# Mutating a minibinder against a thermonuclease family protein

Target, a thermonuclease family protein from *Qingshengfaniella alkalisoli* (possibly a single domain): MVRAPHLVGLLSAGLLAACTYPPPPPAPGLSTCTVNRVVDGDTVNISCSGRAAENARIIGYDTPETFEPRCTGEAAAGAAATAYLRHMLDAATTITVVPSGDRDRYGRPLIRLETDGQDVAGWMVTAGHAERYSGGRRPDWCAAG

Starting binder, 86 residues: SSEAEKIAKYAKQFDEFMSNKIPGKLKKFAKKLYKAFEKVLKNKKDKKKLQEIFKKDPKLYKKLKFLLFIALGQDKTDKKLAEFEQ

Computed backbone of the complex, before any changes:
């Protein structure tokens, strides 16, 4: 049920007593995406309207690899980051996928992800499971030990 | 109140911690939840009551699982959840 009040015109900001807002329009249906599962700490499988399910990269951070890790420390940290993201999405009431419009060199959509208004990239970094990453050389997850 | 109601209260407070962007405090909070959860596992009446609460609110159960993961890591969480779900 939509609870936004309807407001017709903005002629008097302070004394609108009887107006109701129309409900906000739904987000454009063509870009509606849902998360099907967590693949890796920075990778989720998504379904968007009119497209087959595909893996998407969450931008803004990097996590240790679970696929072909360079060391046992990277493998363990990657598993923890993956589990953390999975639990975070499972606990969320609302998951919002925001496509950037771009794809990476593997053809995966680049996306931002939010849970209940919380930026996933920022949370994963602050929780200690990821490092900020904006492109270029990836962090060396084995150098820290 | 019972330990089951304490757990439900803690799981509802989860949203407040996530909204306030305080991951460090979330771990301390998760450890408090775990201590209460262990008491629930030892008391058949509390265990049954908590199961009924989660049946009515499955999302609350997912929040519990996340808090247990933060406190214990995945392997120990899986073991405790198996005990709870028996």
């Amino acid at each position: 049920m939509v609870r936004a009040p309807h407001l017709v015109g903005l002629l008097s900001a302070g004394l609108l007593a009887a107006c109701t807002y129309p409900p906000p329009p739904p987000a454009p249906g063509l870009s509606t995406c849902t998360v099907n599962r967590v693949v890796d700490g920075d990778t989720v499988n998504i379904s968007c309207s009119g497209r087959a399910a595909e893996n998407a990269r969450i931008i803004g951070y990097d996590t240790p690899e679970t696929f072909e890790p360079r060391c046992t420390g990277e493998a363990a940290a990657g598993a923890a980051a993956t589990a953390y993201l999975r639990h975070m999405l499972d606990a969320a009431t609302t998951i919002t996928v925001v496509p950037s419009g771009d794809r990476d060199r593997y053809g995966r959509p680049l996306i931002r992800l939010e849970t209940d208004g919380q930026d996933v990239a920022g949370w994963m970094v602050t929780a200690g499971h990821a490092e900020r990453y904006s492109g270029g050389r990836r962090p060396d997850w084995c150098a820290a030990g | 109140s019972s330990e089951a109601e304490k757990i439900a209260k803690y799981a509802k407070q989860f949203d407040e911690f996530m909204s306030n962007k305080i991951p460090g405090k979330l771990k301390k909070f998760a450890k408090k939840l775990y201590k209460a959860f262990e008491k629930v596992l030892k008391n058949k009446k509390d265990k049954k009551k908590l199961q009924e609460i989660f049946k009515k609110d499955p999302k609350l159960y997912k929040k519990l699982k996340f808090l247990l993961f933060i406190a214990l890591g995945q392997d120990k969480t899986d073991k405790k959840l198996a005990e709870f779900e028996q």

The site on the target comprised a helical face running from A80 to A91, another helical patch at W123, T126 and A127, and nearby loop and strand residues, including Q118. Binder helix 4 lay against the first face, while helices 1 and 2 and their connecting loop reached Q118 and the second patch. No experiment stands behind these structures or binding outcomes; all are predictions.

Each step mutated the running best, which at first was the starting binder.

## Step 1: K21N, P23Q and A71E

Binder K21, in the loop, rested against target Q118, and P23, in helix 2, against target W123, T126 and A127. A71, in helix 4, had no lasting contact. Given these mutations, the variant was expected to fall short of the running best in binding.

N21 touched target W123, while Q23 kept proline's partners and hydrogen-bonded to the W123 backbone. The contacts did not explain the decline.

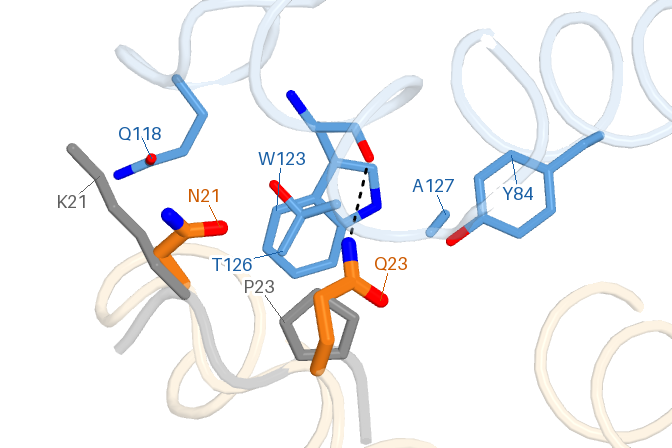
P23Q and K21N, with old side chains in gray, new ones in orange, and target Y84, Q118, W123, T126 and A127 in blue. The close-ups each come from a single predicted structure, whose polar contacts are dashed; the text goes by what most predictions agree on, which may be fewer bonds.

## Step 2: P23Q

The binder proline against target W123, T126 and A127 was next replaced alone. Under P23Q, interaction with the target was predicted to be disfavoured.

Glutamine kept all three contacts and hydrogen-bonded to target T126, but the binder shifted and its F14 left target A91. Proline's compact, rigid ring may have helped seat the binder in a way that an extra hydrogen bond did not replace.

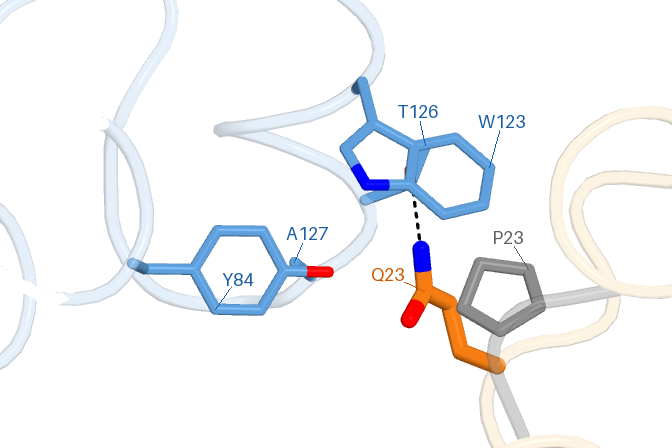
P23Q beside target Y84, W123, T126 and A127, with the old binder superposed on the new pose.

## Step 3: F14L, F17L and K21P

In binder helix 1, F14 touched target A91 and F17 grazed target W123; loop residue K21 met target Q118. The variant was modelled as a far worse binder than the running best.

It could not be placed reliably on the target. Removing two aromatic rings may have loosened the packing, or proline may have distorted the loop.

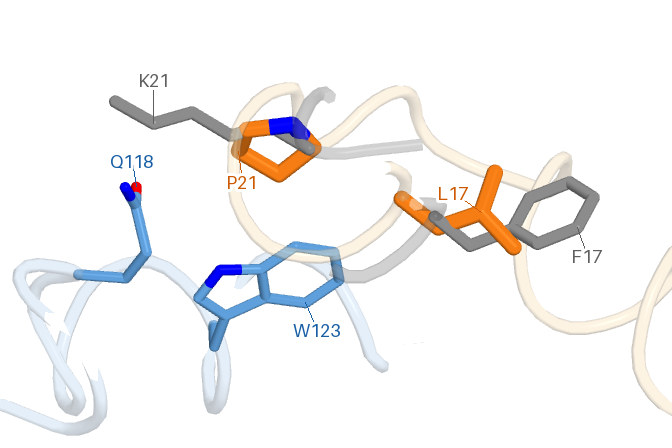
K21P and F17L near target Q118 and W123.

## Step 4: F66T

Binder F66, in helix 4, sat among target Y84, H87, M88 and A91. Introducing F66T greatly decreased the predicted affinity.

No dependable binding arrangement emerged. Small, polar threonine probably could not cover the largely nonpolar surface that the phenyl ring had occupied.

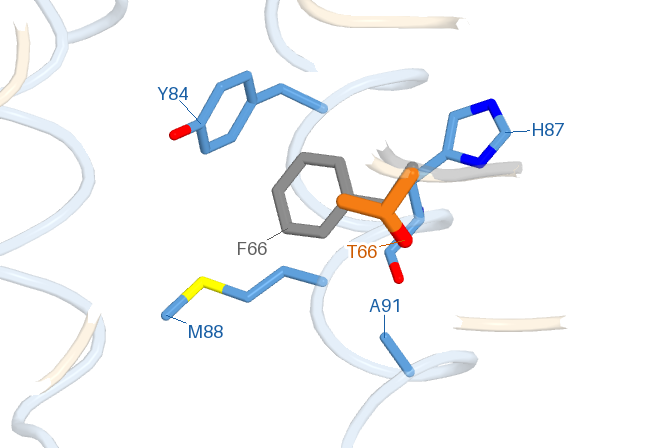
F66T superposed on the earlier pose, with target Y84, H87, M88 and A91.

## Step 5: I22P, F69Y and E85L

Binder I22, in the loop, brushed target W123, and F69, in helix 4, lay against target A83, Y84 and H87. Binder E85, in helix 5, had no stable partner. With these mutations, the variant was expected to bind less well than the running best.

P22 and Y69 kept the old contacts, and Y69 hydrogen-bonded to the backbone of target A80. Binder S19 gained hydrogen bonds to target D116 and Q118, and binder K63 to target T93. Loop strain or the cost of stripping water from polar groups might have outweighed these gains.

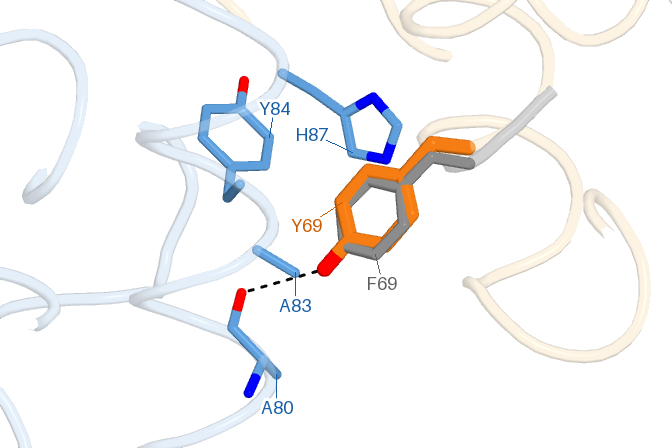
F69Y beside target A80, A83, Y84 and H87.

## Step 6: F66Y

This mutation added a hydroxyl to the binder ring lying among target Y84, H87, M88 and A91. Under F66Y, the interaction was predicted to be strongly disfavoured.

The binder's position became uncertain. Since the ring was retained, the site probably lacked either room or a hydrogen-bonding partner for the hydroxyl.

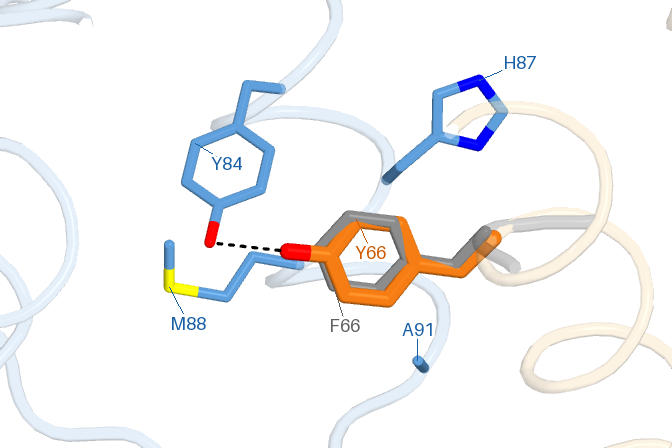
F66Y among target Y84, H87, M88 and A91.

## Step 7: P23I, K59S and F69L

Binder P23 met the target's W123 patch, and F69 covered target A83, Y84 and H87. K59, in binder helix 4, touched target A91 and A92 and hydrogen-bonded to the backbone of D90 and A92. The variant was computed to be a much poorer binder than the running best.

No trustworthy complex was obtained. Serine was probably too short to reproduce lysine's bonds, although either of the other mutations could also have disrupted packing.

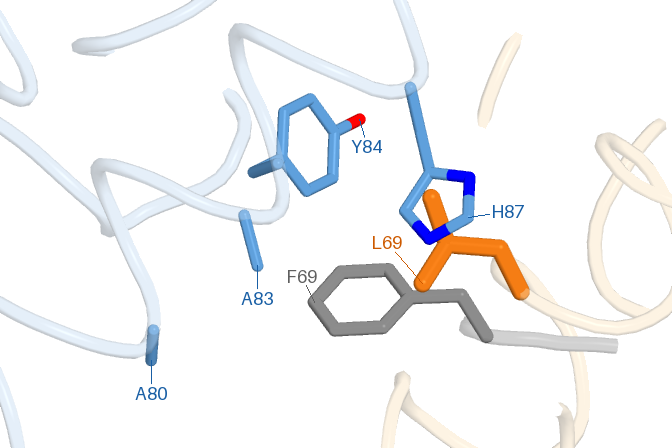
F69L superposed on the earlier pose, with target A80, A83, Y84 and H87.

## Step 8: F17M, L26F and F69L

Binder F17 and L26, in helices 1 and 2, both skimmed target W123, while F69 lay on target A83, Y84 and H87. Introducing these mutations sharply lowered the computed affinity.

The new contacts could not be assigned with confidence. F69L was shared with step 7, suggesting that the flat ring mattered, but it was never tested alone.

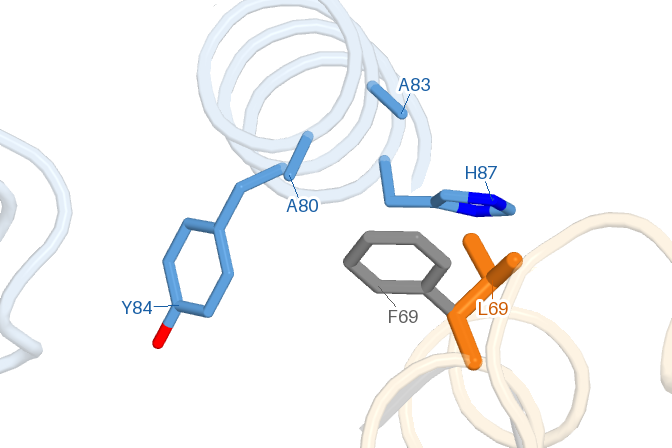
F69L in this variant, overlaid on the earlier pose beside target A80, A83, Y84 and H87.

## Step 9: F66I

Isoleucine replaced the binder ring that contacted target Y84, H87, M88 and A91. Given F66I, the variant was expected to fall far short of the running best in binding.

It had no well-defined placement. Together with F66T and F66Y, this implied that the site needed phenylalanine's shape as well as its nonpolar character.

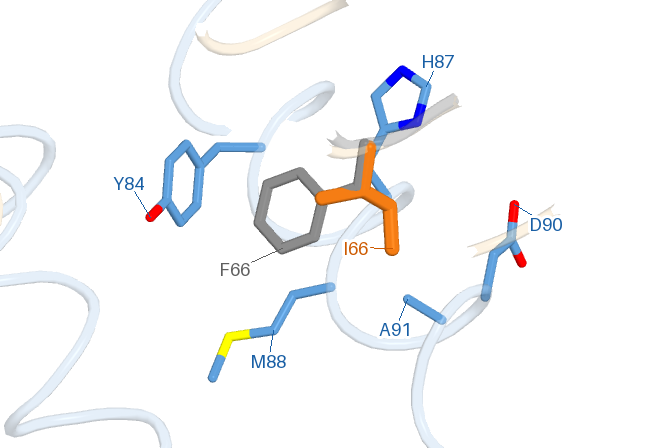
F66I superposed on the earlier pose, with target Y84, H87, M88, D90 and A91.

## Step 10: K21G

This mutation removed the binder loop side chain that rested on target Q118. Under K21G, interaction with the target was predicted to be favoured, and the variant became the running best.

G21 only grazed target Q118 and W123, but binder S19 gained a backbone hydrogen bond to Q118. Binder K59 stopped packing against target A92. Glycine permits backbone angles that other residues find costly, so it may have let the loop settle more comfortably.

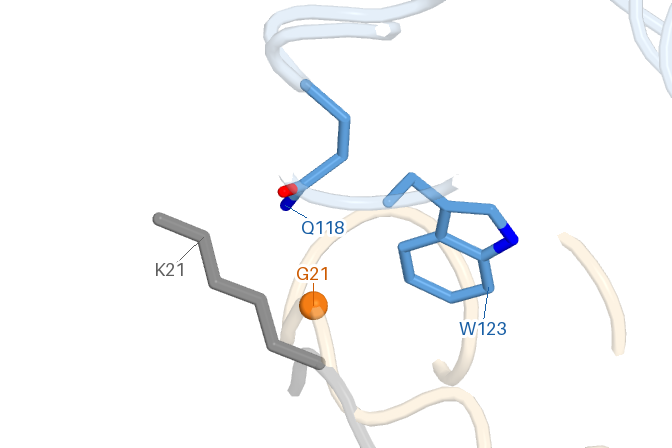
K21G near target Q118 and W123.

## Step 11: F14E, G21P and K63G

Binder F14 and K63, in helices 1 and 4, both touched target A91, while G21 lightly met target Q118 and W123. The variant was predicted to be a far worse binder than the running best.

Its docking was unresolved. A charge beside nonpolar target A91, a stiffened loop and a helix-weakening glycine were all plausible causes.

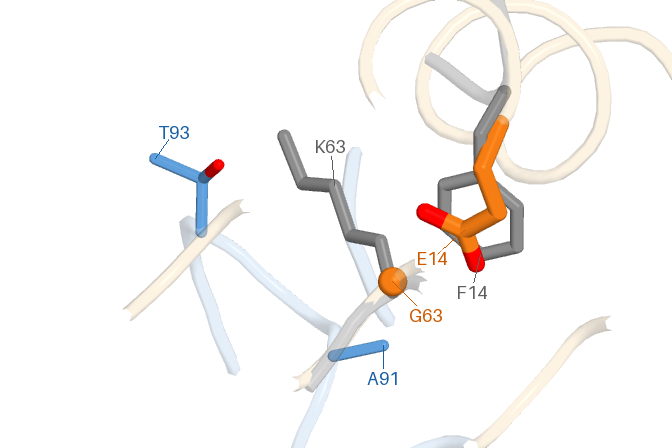
F14E and K63G superposed on the earlier pose, with target A91 and T93.

## Step 12: F17H, K63Y and F69K

Binder F17 brushed target W123, K63 touched target A91, and F69 covered target A83, Y84 and H87. Introducing these mutations greatly reduced the modelled affinity.

No reliable interface remained to inspect. Exchanging two phenylalanines for polar or charged residues may have weakened hydrophobic packing, though K63Y could also have contributed.

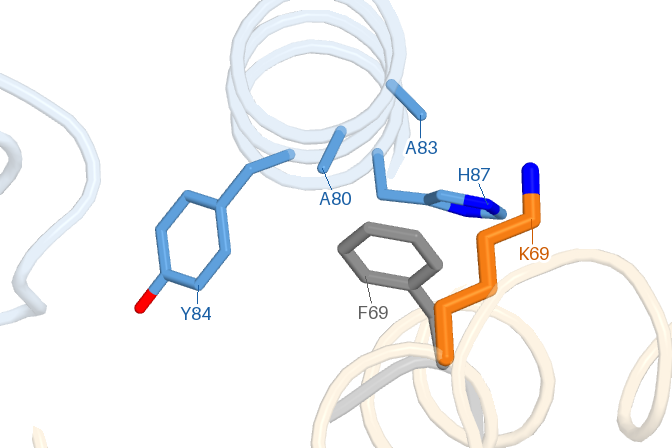
F69K superposed on the earlier pose, with target A80, A83, Y84 and H87.

## Step 13: S19K, F29L and K63R

Binder S19, in helix 1, had a backbone hydrogen bond to target Q118, and K63 touched target A91. F29, in helix 2, made no persistent contact. Given these mutations, the variant was expected to surpass the running best in binding, and all three were carried forward with K21G.

R63 still touched target A91 and hydrogen-bonded to its backbone and to T93. K19 lost serine's bond, only skimming target D116 and Q118, and L29 remained out of contact. Binder D15 gained a hydrogen bond to target T93 but approached the like charge of target D116. Arginine's several hydrogen-bond donors plausibly suited this helix end, although its contribution was not isolated.

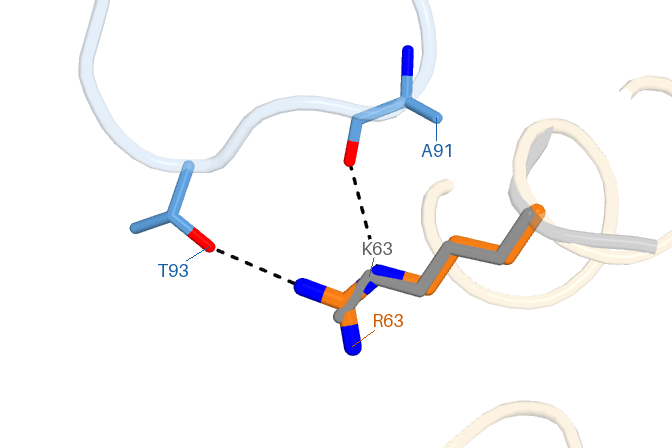
K63R beside target A91 and T93.

## Step 14: L60A

Binder L60, in helix 4, had no sustained contact with the target. Under L60A, the predicted interaction was essentially unaffected, and the running best was retained.

A60 likewise had no partner. Binder D15 lost both its bond to target T93 and its proximity to target D116, changes that may have been minor or offset each other.

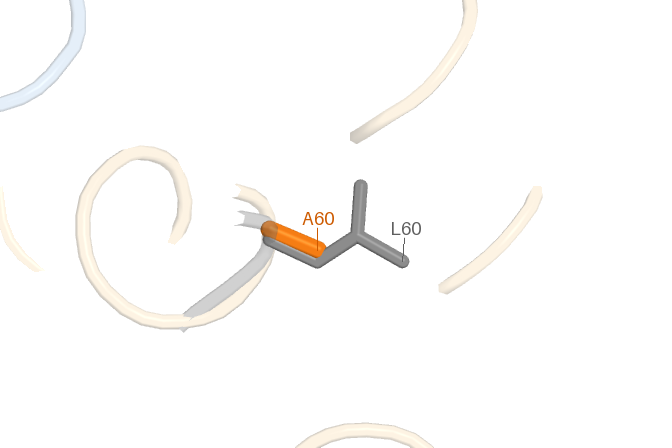
L60A, with no target residue near enough to be drawn.

## Step 15: S1M, I22E and P23Q

Binder S1, at the chain's start, had no regular contact; I22 grazed target W123, and P23 met target W123, T126 and A127. The variant was modelled as about as good a binder as the running best, and was not adopted.

Neither M1 nor E22 held a contact. Q23 touched target W123 and T126 and hydrogen-bonded to the backbone of W123 and A127. Binder F69 gained target A80, while binder I70 lost target Y84. The accompanying mutations or new contacts may have compensated for losing proline.

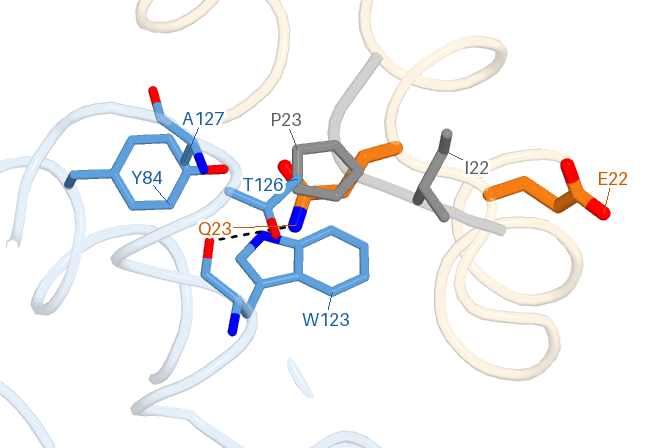
P23Q and I22E with target Y84, W123, T126 and A127.

## Step 16: M18F, K62I and F69Y

Binder M18, in helix 1, lay against target M88 and W123, with a backbone hydrogen bond to Q118. In binder helix 4, K62 touched target D90, and F69 target A83, Y84 and H87. Introducing these mutations decreased the predicted affinity.

F18 added target A92 and T115 but lost the Q118 bond. I62 added target A91, and Y69 again bonded to the target A80 backbone. Binder D15 lost its bond to target T93, and binder K59 lost its bond to target D90 and its contact with A91. The bulkier F18 may have displaced its neighbours, though the other mutations could share responsibility.

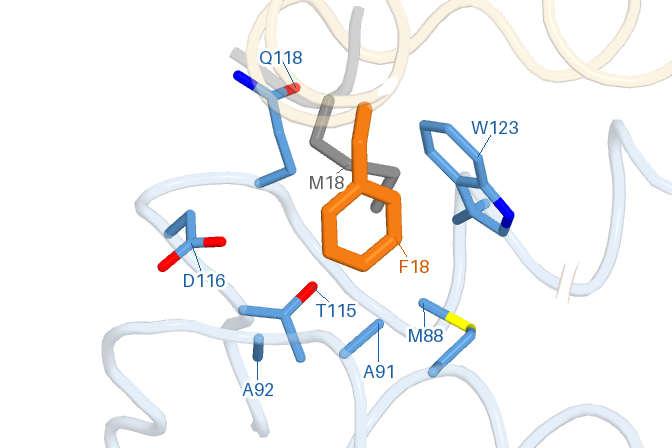
M18F among target M88, A91, A92, T115, D116, Q118 and W123.

## Step 17: P23Q, K44E and L64M

Binder P23 rested on target W123, T126 and A127, whereas K44 and L64, in helices 3 and 4, had no consistent contacts. With these mutations, the variant was expected to trail the running best in binding.

Q23 kept proline's partners and hydrogen-bonded to target T126 and the W123 backbone; E44 and M64 stayed uninvolved. However, binder R63 lost its bond to the target A91 backbone, and binder I70 left target Y84. As in step 2, local gains apparently came at a cost elsewhere.

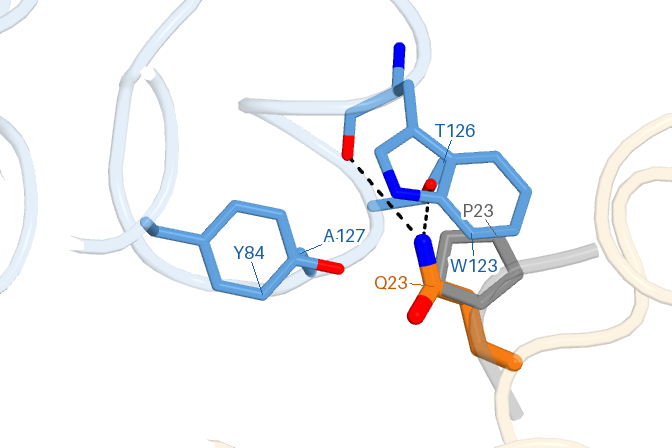
P23Q near target Y84, W123, T126 and A127.

## The final design and what the target wants

The best design overall came from step 13. It carried S19K, K21G, F29L and K63R, had a confidently modelled interface, and was predicted to bind better than the starting binder.

Final sequence: SSEAEKIAKYAKQFDEFMKNGIPGKLKKLAKKLYKAFEKVLKNKKDKKKLQEIFKKDPKLYKRLKFLLFIALGQDKTDKKLAEFEQ

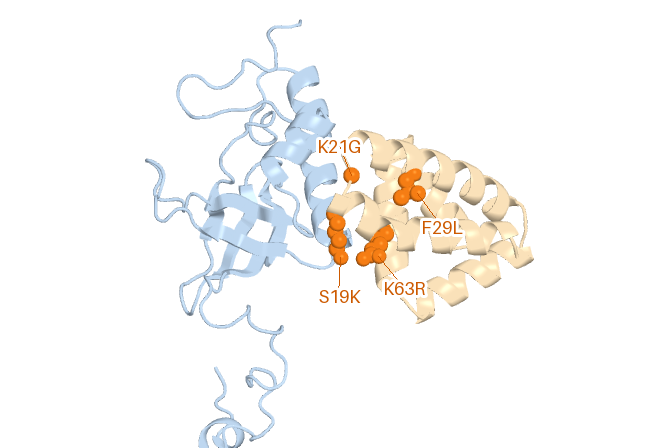
The final complex, with the target in pale blue, the binder in pale orange, and side chains that differ from the start as orange spheres.

The predictions favoured a nonpolar centre bordered by hydrogen bonds. The clearest preference was phenylalanine at binder position 66, against target Y84, H87, M88 and A91, where threonine, isoleucine and tyrosine were each very costly. Proline at binder position 23 suited the target's W123 patch; glutamine variants at best broke even. Combined mutations gave weaker support for keeping binder F14, F17, M18 and F69.

At the border, the predictions favoured glycine at binder position 21 and, less certainly, long hydrogen-bond donors at 59 and 63, facing target D90 to T93. They argued against proline at binder positions 21 and 22 and charges at 14 and 69, although these appeared only alongside other mutations. Extra hydrogen bonds did not by themselves signal better predicted binding, particularly when existing contacts were lost.